User: The target is a DUF2155 domain-containing protein from Rhodobacterales.

Target sequence: MRILTLLFILFAQTALAQGSIKVTNGSGAILRTLDRLSGNVADFKVTNGEIITLGNISVLMKECRYPSQSIDIDAFAYLAISGQETEKVFFEGWMISSSPALSALEHPRYDVWVLKCIPYSKGNFMYQRTF

Starting antibody Fv, numbered sequentially along each chain: VH: QVQLQQSGAELVKPGASVKLSCKASGYKFTKYLLYWVKQRPGQGLEWIGEIAPRWFYKNFNEKFKSKATLTVDKSSSTAYMQLSSLTSEDSAVYYCTRGEYFEYWGQGTLVTVSA VL: DIQMTQSPASLSVSVGETVTITCRASENIDNEVAWYQQKQGKSPQLLVYAADNREDGVPSRFSGSGSGTQYSLKINSLQSEDFGSYYCQHYESLQFTFGGGTKLEIK

Expert: All structures and outcomes here are computed predictions, with no experimental confirmation.

User: Heavy Trp55, in CDR-H2, rests against target Glu87. I need a binder at least as good as the starting design. Does Trp55→Ile clear that bar?

Expert: Yes, it is predicted to surpass it, and becomes the parent. Ile55 lies against target Leu60, Ala80, Ile81 and Ser82. A compact, branched side chain probably fits this largely hydrophobic patch better than a bulky indole.

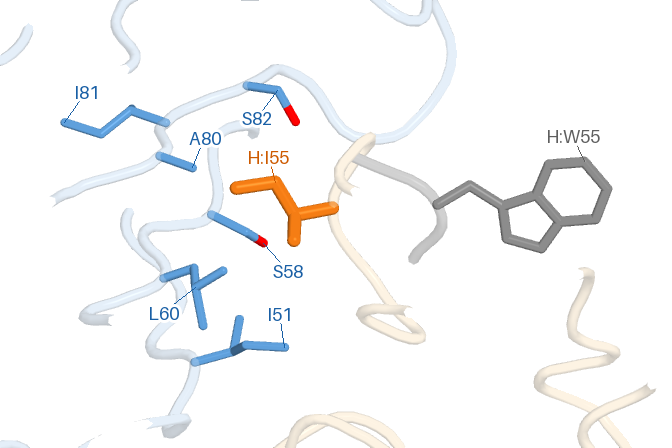
Heavy Trp55→Ile near target Leu60, Ala80, Ile81 and Ser82, with the old side chain in gray (overlaid on the new pose), the new in orange and target residues in blue. Throughout, dashed lines are the polar contacts of just the one model drawn; the description keeps to bonds found in a majority of the models.

User: Light Asn53, in CDR-L2, touches target Lys122 and hydrogen-bonds to its backbone. Would Asn53→Tyr tighten or loosen the grip?

Expert: Likely neither, by prediction, so the parent stays. Tyrosine lies along target Tyr120, Ser121 and Lys122 and hydrogen-bonds to their backbone, but the broader contact brings no evident gain.

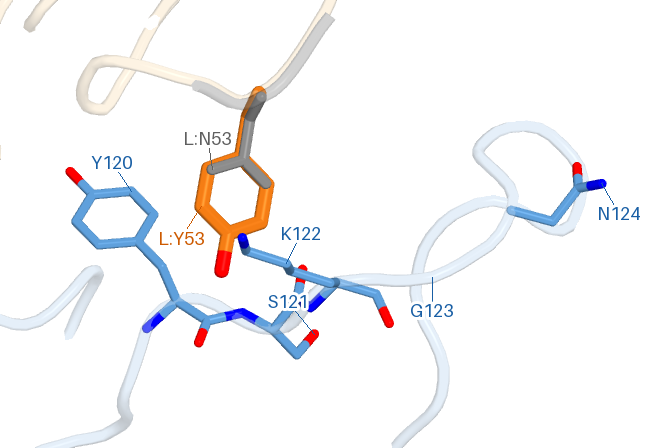
Light Asn53→Tyr beside target Tyr120, Ser121 and Lys122.

User: Does light Asn53→Val, replacing that same hydrogen-bonding residue, compromise recognition?

Expert: No, predicted recognition is unaffected, and the parent is kept. Valine touches target Lys122 without the hydrogen bond, suggesting that the bond contributes little.

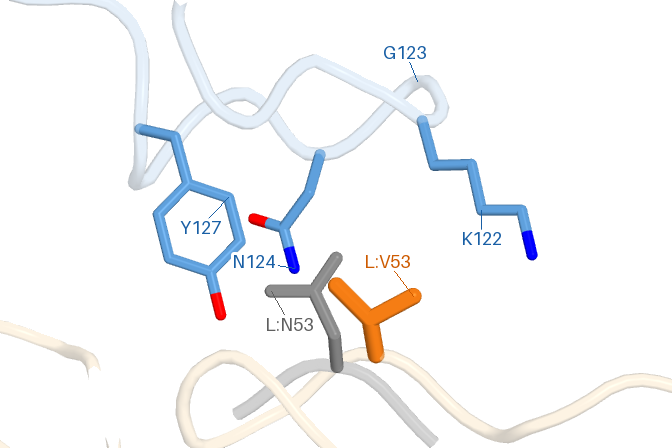
Light Asn53→Val near target Lys122 and Gly123.

User: Heavy Lys31 forms a salt bridge with target Glu50 and a backbone bond with Ile51. Heavy Leu33 bonds backbone to backbone with target Gly49 and contacts Leu60 and Lys62, while heavy Pro53 grazes target Ile51. How do Lys31→Ser, Leu33→Pro and Pro53→Phe together alter recognition?

Expert: Predicted recognition worsens, so they are dropped. Ser31 keeps the backbone bond but loses the salt bridge, and Phe53 finds no stable contact. Pro33 touches target Ile51 and Leu60 but loses the Gly49 bond. Proline's lack of a backbone NH is a plausible cause, though no mutation is isolated.

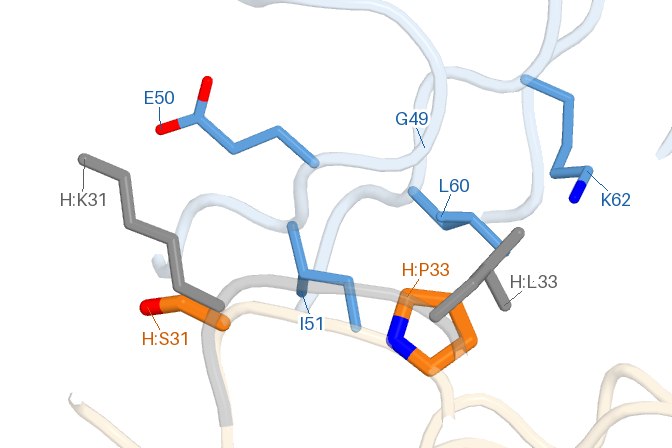
Heavy Leu33→Pro and Lys31→Ser near target Gly49, Glu50, Ile51 and Leu60.

User: Light Asp30, in CDR-L1, only brushes target Val23, Thr24 and Asn25. Is Asp30→Glu at least as good as the parent?

Expert: Yes, it is predicted to match the parent, which stays. Glutamate only skims target Asn25, so its extra length seems to find nothing useful.

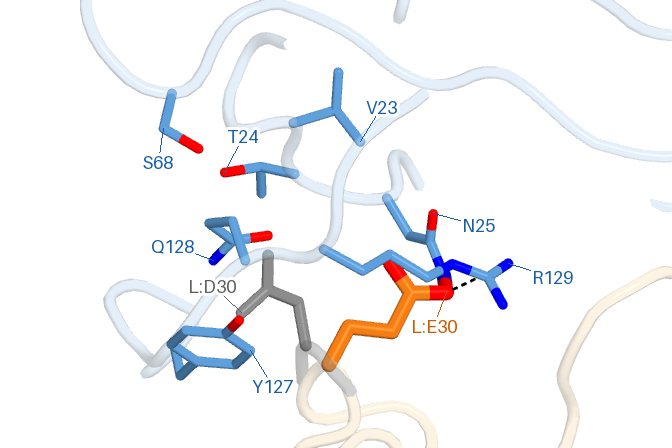
Light Asp30→Glu near target Val23, Thr24 and Asn25.

User: Heavy Leu33 contacts target Gly49, Leu60 and Lys62. Heavy Phe56 touches target Glu87 and bonds through its backbone to Ser82, while light Asp56 has no stable contact. Would heavy Leu33→Phe and Phe56→Arg, with light Asp56→Pro, tighten or loosen the grip?

Expert: Loosen it greatly, the prediction says, and they are discarded. The complex cannot be modelled reliably, so no contacts explain the result. Crowding at heavy 33 is possible, but either other mutation could be responsible.

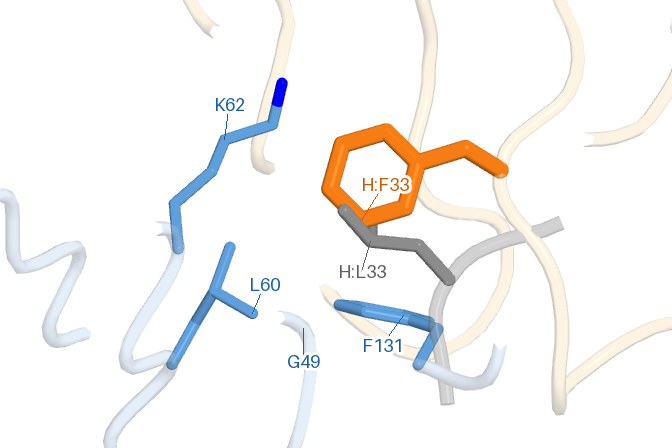
Heavy Leu33→Phe with target Gly49, Leu60 and Lys62.

User: Light Glu32 touches target Asn25, hydrogen-bonds to Tyr120 and sits near the like-charged Glu63. Light Asn53 holds target Lys122. Does Glu32→Gln with Asn53→Tyr compromise recognition?

Expert: No, it is predicted to be unaffected, and the parent stands. Gln32 still touches target Asn25, shedding both the charge repulsion and the hydrogen bond, which may cancel out. Tyr53 rests on target Tyr120 and Ser121.

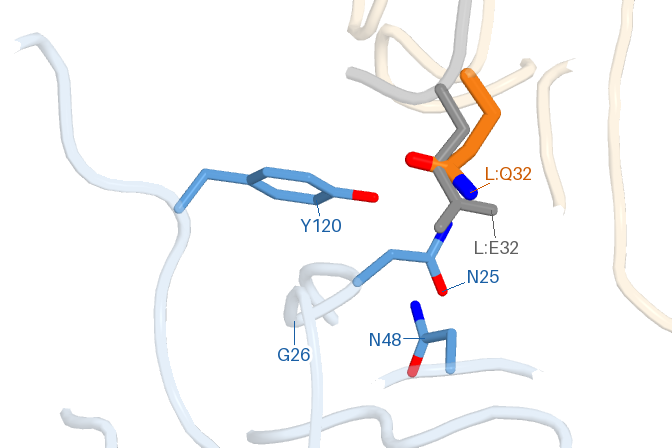
Light Glu32→Gln near target Asn25 and Tyr120.

User: Heavy Tyr32 leans on target Glu50, light Asn53 on target Lys122, and light Leu94 on target Lys62 and Tyr78. How does combining Tyr32→His, Asn53→Tyr and Leu94→Phe alter recognition?

Expert: Predicted recognition improves, making this the parent. His32 only grazes target Gly49 to Ile51, Tyr53 covers target Tyr120 to Lys122, and Phe94 keeps leucine's partners. An aromatic ring may suit target Tyr78 better. Since Tyr53 alone was neutral, the gain probably needs at least one of the other mutations, but which is unresolved.

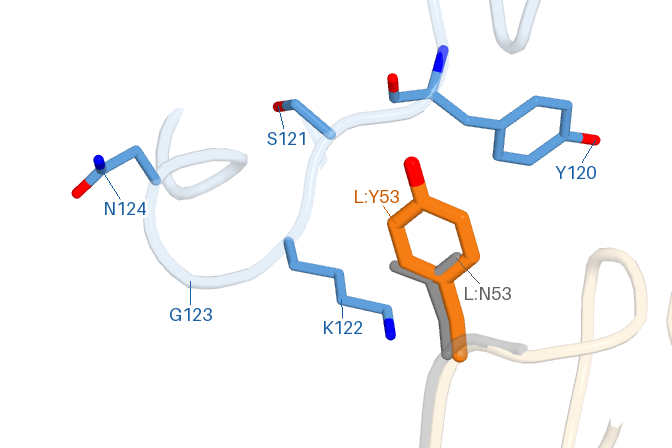
Light Asn53→Tyr alongside target Tyr120, Ser121 and Lys122.

User: Heavy Ala52 just reaches target Ile51, and light Phe96, in CDR-L3, just reaches target Lys62. Does Ala52→Gly with Phe96→Tyr at least equal the parent?

Expert: Yes, it is predicted to surpass it and takes over as parent. The new hydroxyl of Tyr96 hydrogen-bonds to target Lys62. Gly52 makes little contact itself, but heavy Arg54 gains a backbone bond to target Ser58, and heavy Ile55 reaches target Ile51. Losing the methyl may let CDR-H2 settle closer, though either mutation could supply the gain.

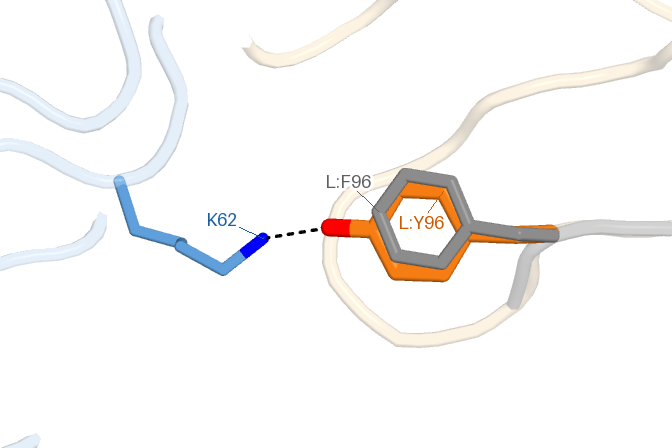
Light Phe96→Tyr beside target Lys62.

User: Light Asp52 has no lasting contact with the target. Would Asp52→Glu tighten or loosen the grip?

Expert: Probably neither, as modelled, so the parent remains. Glutamate keeps the charge and also finds no steady partner.

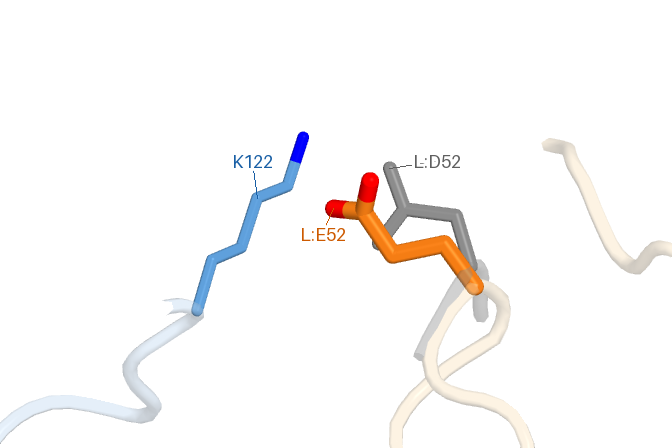
Light Asp52→Glu with target Lys122.

User: Light Asp30 now touches target Thr24 and hydrogen-bonds to Asn25. Does Asp30→Ser compromise recognition?

Expert: No, the prediction shows no real change, and Asp30 is retained. Serine still hydrogen-bonds to target Asn25, so a negative charge seems unnecessary here.

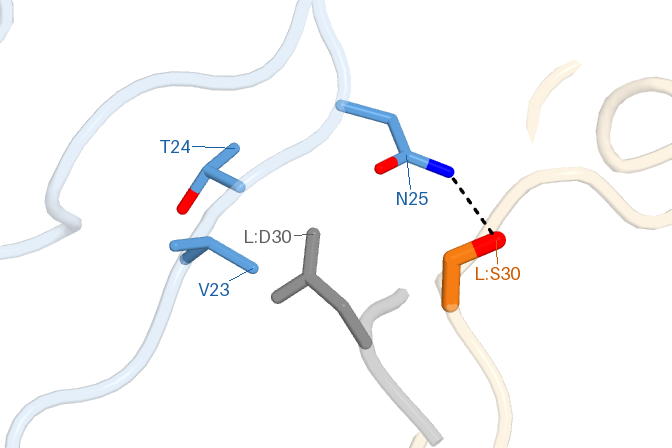
Light Asp30→Ser near target Thr24 and Asn25.

User: Heavy Phe56 lies against target Glu87 and Val89, with its backbone bonded to Ser82. How does Phe56→Val alter recognition?

Expert: Predicted recognition is unchanged, and so is the parent. Valine preserves those contacts and also nestles against target Ser82. The ring appears dispensable when a smaller hydrophobic group replaces it.

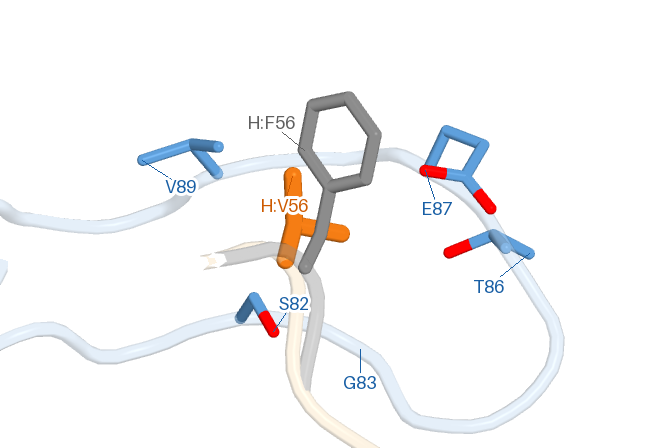
Heavy Phe56→Val among target Ser82, Glu87 and Val89.

User: Heavy Tyr101, in CDR-H3, brushes target Tyr120, and light Arg54 has no stable contact. Is Tyr101→Phe with Arg54→Ser at least as good as the parent?

Expert: Yes, it matches the parent in the prediction, without replacing it. Phe101 presses against target Tyr120, while light Tyr49 and Ala50 lose their contact with that residue, perhaps an even trade. Ser54 has no steady partner.

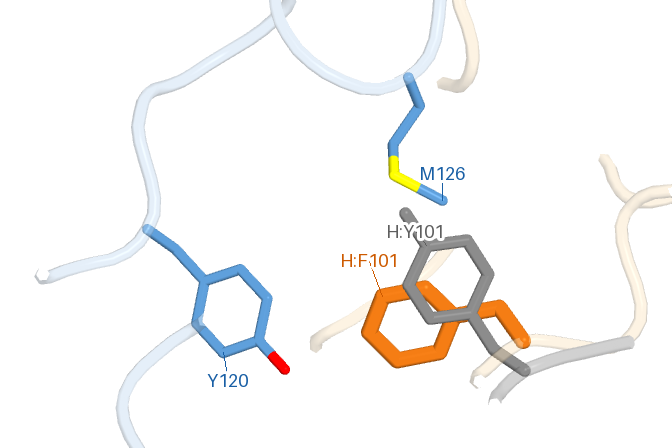
Heavy Tyr101→Phe beside target Tyr120.

User: Heavy Gly52 skims target Ile51, and light Phe94 sits against target Tyr78. Would Gly52→Val with Phe94→Tyr tighten or loosen the grip?

Expert: The predicted grip loosens sharply, and both are dropped. No reliable binding arrangement emerges, so the cause is uncertain. Valine may crowd a position that accepts alanine and glycine, or the added hydroxyl at light 94 may fit poorly.

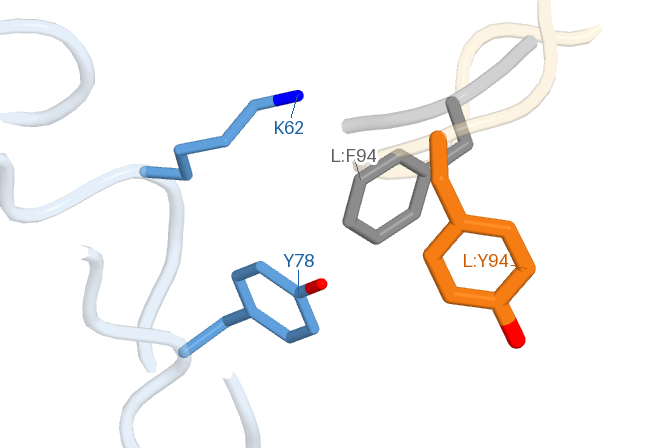
Light Phe94→Tyr with target Lys62 and Tyr78.

User: Heavy Tyr35 grazes target Gly49, heavy Tyr57 spans target Leu60, Lys62, Ala80 and Glu92, and light Tyr53 covers target Tyr120 to Lys122. Do Tyr35→Val, Tyr57→Lys and Tyr53→Gln together compromise recognition?

Expert: Yes, predicted recognition is compromised, and the parent stays. Val35 has no stable contact, Lys57 trades broad packing for a salt bridge to target Glu92, and Gln53 touches only target Tyr120. The antibody shifts, and heavy Leu33 loses target Gly49 and Leu60. New salt bridges apparently fail to compensate. Light 53 tolerated varied residues earlier, which points tentatively to the heavy mutations.

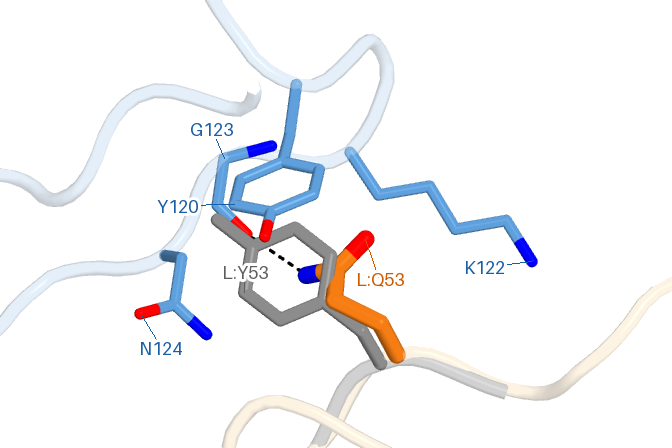
Light Tyr53→Gln near target Tyr120 and Lys122, with the old binder overlaid on the new pose.

User: Heavy Leu33 contacts target Gly49, Leu60 and Lys62, heavy Glu100 hydrogen-bonds to target Asn48 and Tyr120, and light Arg54 has no steady partner. How do Leu33→Trp, Glu100→Phe and Arg54→Met together alter recognition?

Expert: Predicted recognition worsens, so none is kept. Trp33 touches target Ile51 and Leu60 but loses the Gly49 backbone bond. Phe100 rests on target Asn48, Gly49 and Glu63, heavy Tyr101 takes over its hydrogen bonds, and Met54 makes no stable contact. The bulkier rings may disturb the fit, though their effects cannot be separated.

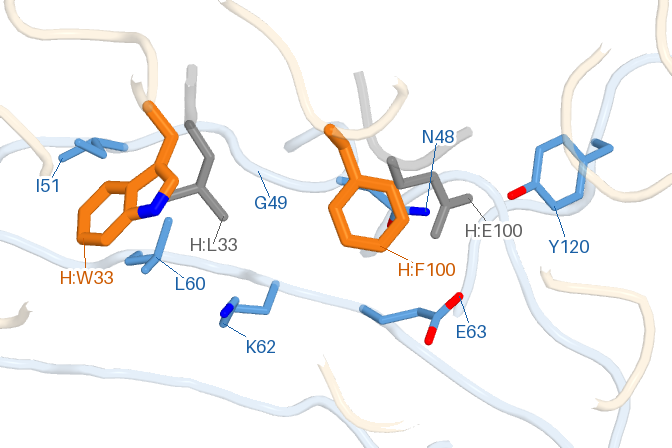
Heavy Leu33→Trp and Glu100→Phe near target Asn48, Gly49, Ile51, Leu60 and Glu63.

User: Which design comes out best?

Expert: The one carrying heavy Tyr32→His, Ala52→Gly and Trp55→Ile with light Asn53→Tyr, Leu94→Phe and Phe96→Tyr. It is predicted to bind far better than the start, with a confidently modelled interface.

Final sequence: VH: QVQLQQSGAELVKPGASVKLSCKASGYKFTKHLLYWVKQRPGQGLEWIGEIGPRIFYKNFNEKFKSKATLTVDKSSSTAYMQLSSLTSEDSAVYYCTRGEYFEYWGQGTLVTVSA VL: DIQMTQSPASLSVSVGETVTITCRASENIDNEVAWYQQKQGKSPQLLVYAADYREDGVPSRFSGSGSGTQYSLKINSLQSEDFGSYYCQHYESFQYTFGGGTKLEIK

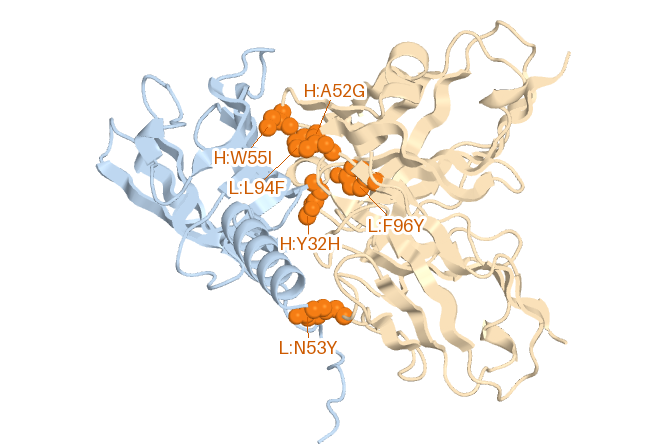
The final complex, with the target in pale blue, the binder in pale orange and side chains that differ from the start as orange spheres.

User: What does this target want from a binder?

Expert: The predictions favor hydrophobic cover over target Leu60 and Ala80: compact isoleucine at heavy 55, the only gain traced to a single mutation, flanked by heavy Leu33 and Tyr57. Heavy 31 and 33 pair through their backbones with target Ile51 and Gly49, and heavy 52 seems best kept small.

Target Lys62 takes polar partners, a salt bridge from heavy Glu50 and a hydrogen bond from light Tyr96. Light Phe94 supplies a ring against target Tyr78, while heavy Glu100 and light Glu32 and Tyr91 hydrogen-bond to target Tyr120. Light 30, 52 and 53 and heavy 56 allow some variety.

The predictions discourage proline or aromatic rings at heavy 33, valine at heavy 52, tyrosine at light 94, and trading heavy Tyr57's packing for a charge. Each appears only alongside other mutations, so these warnings are inferences.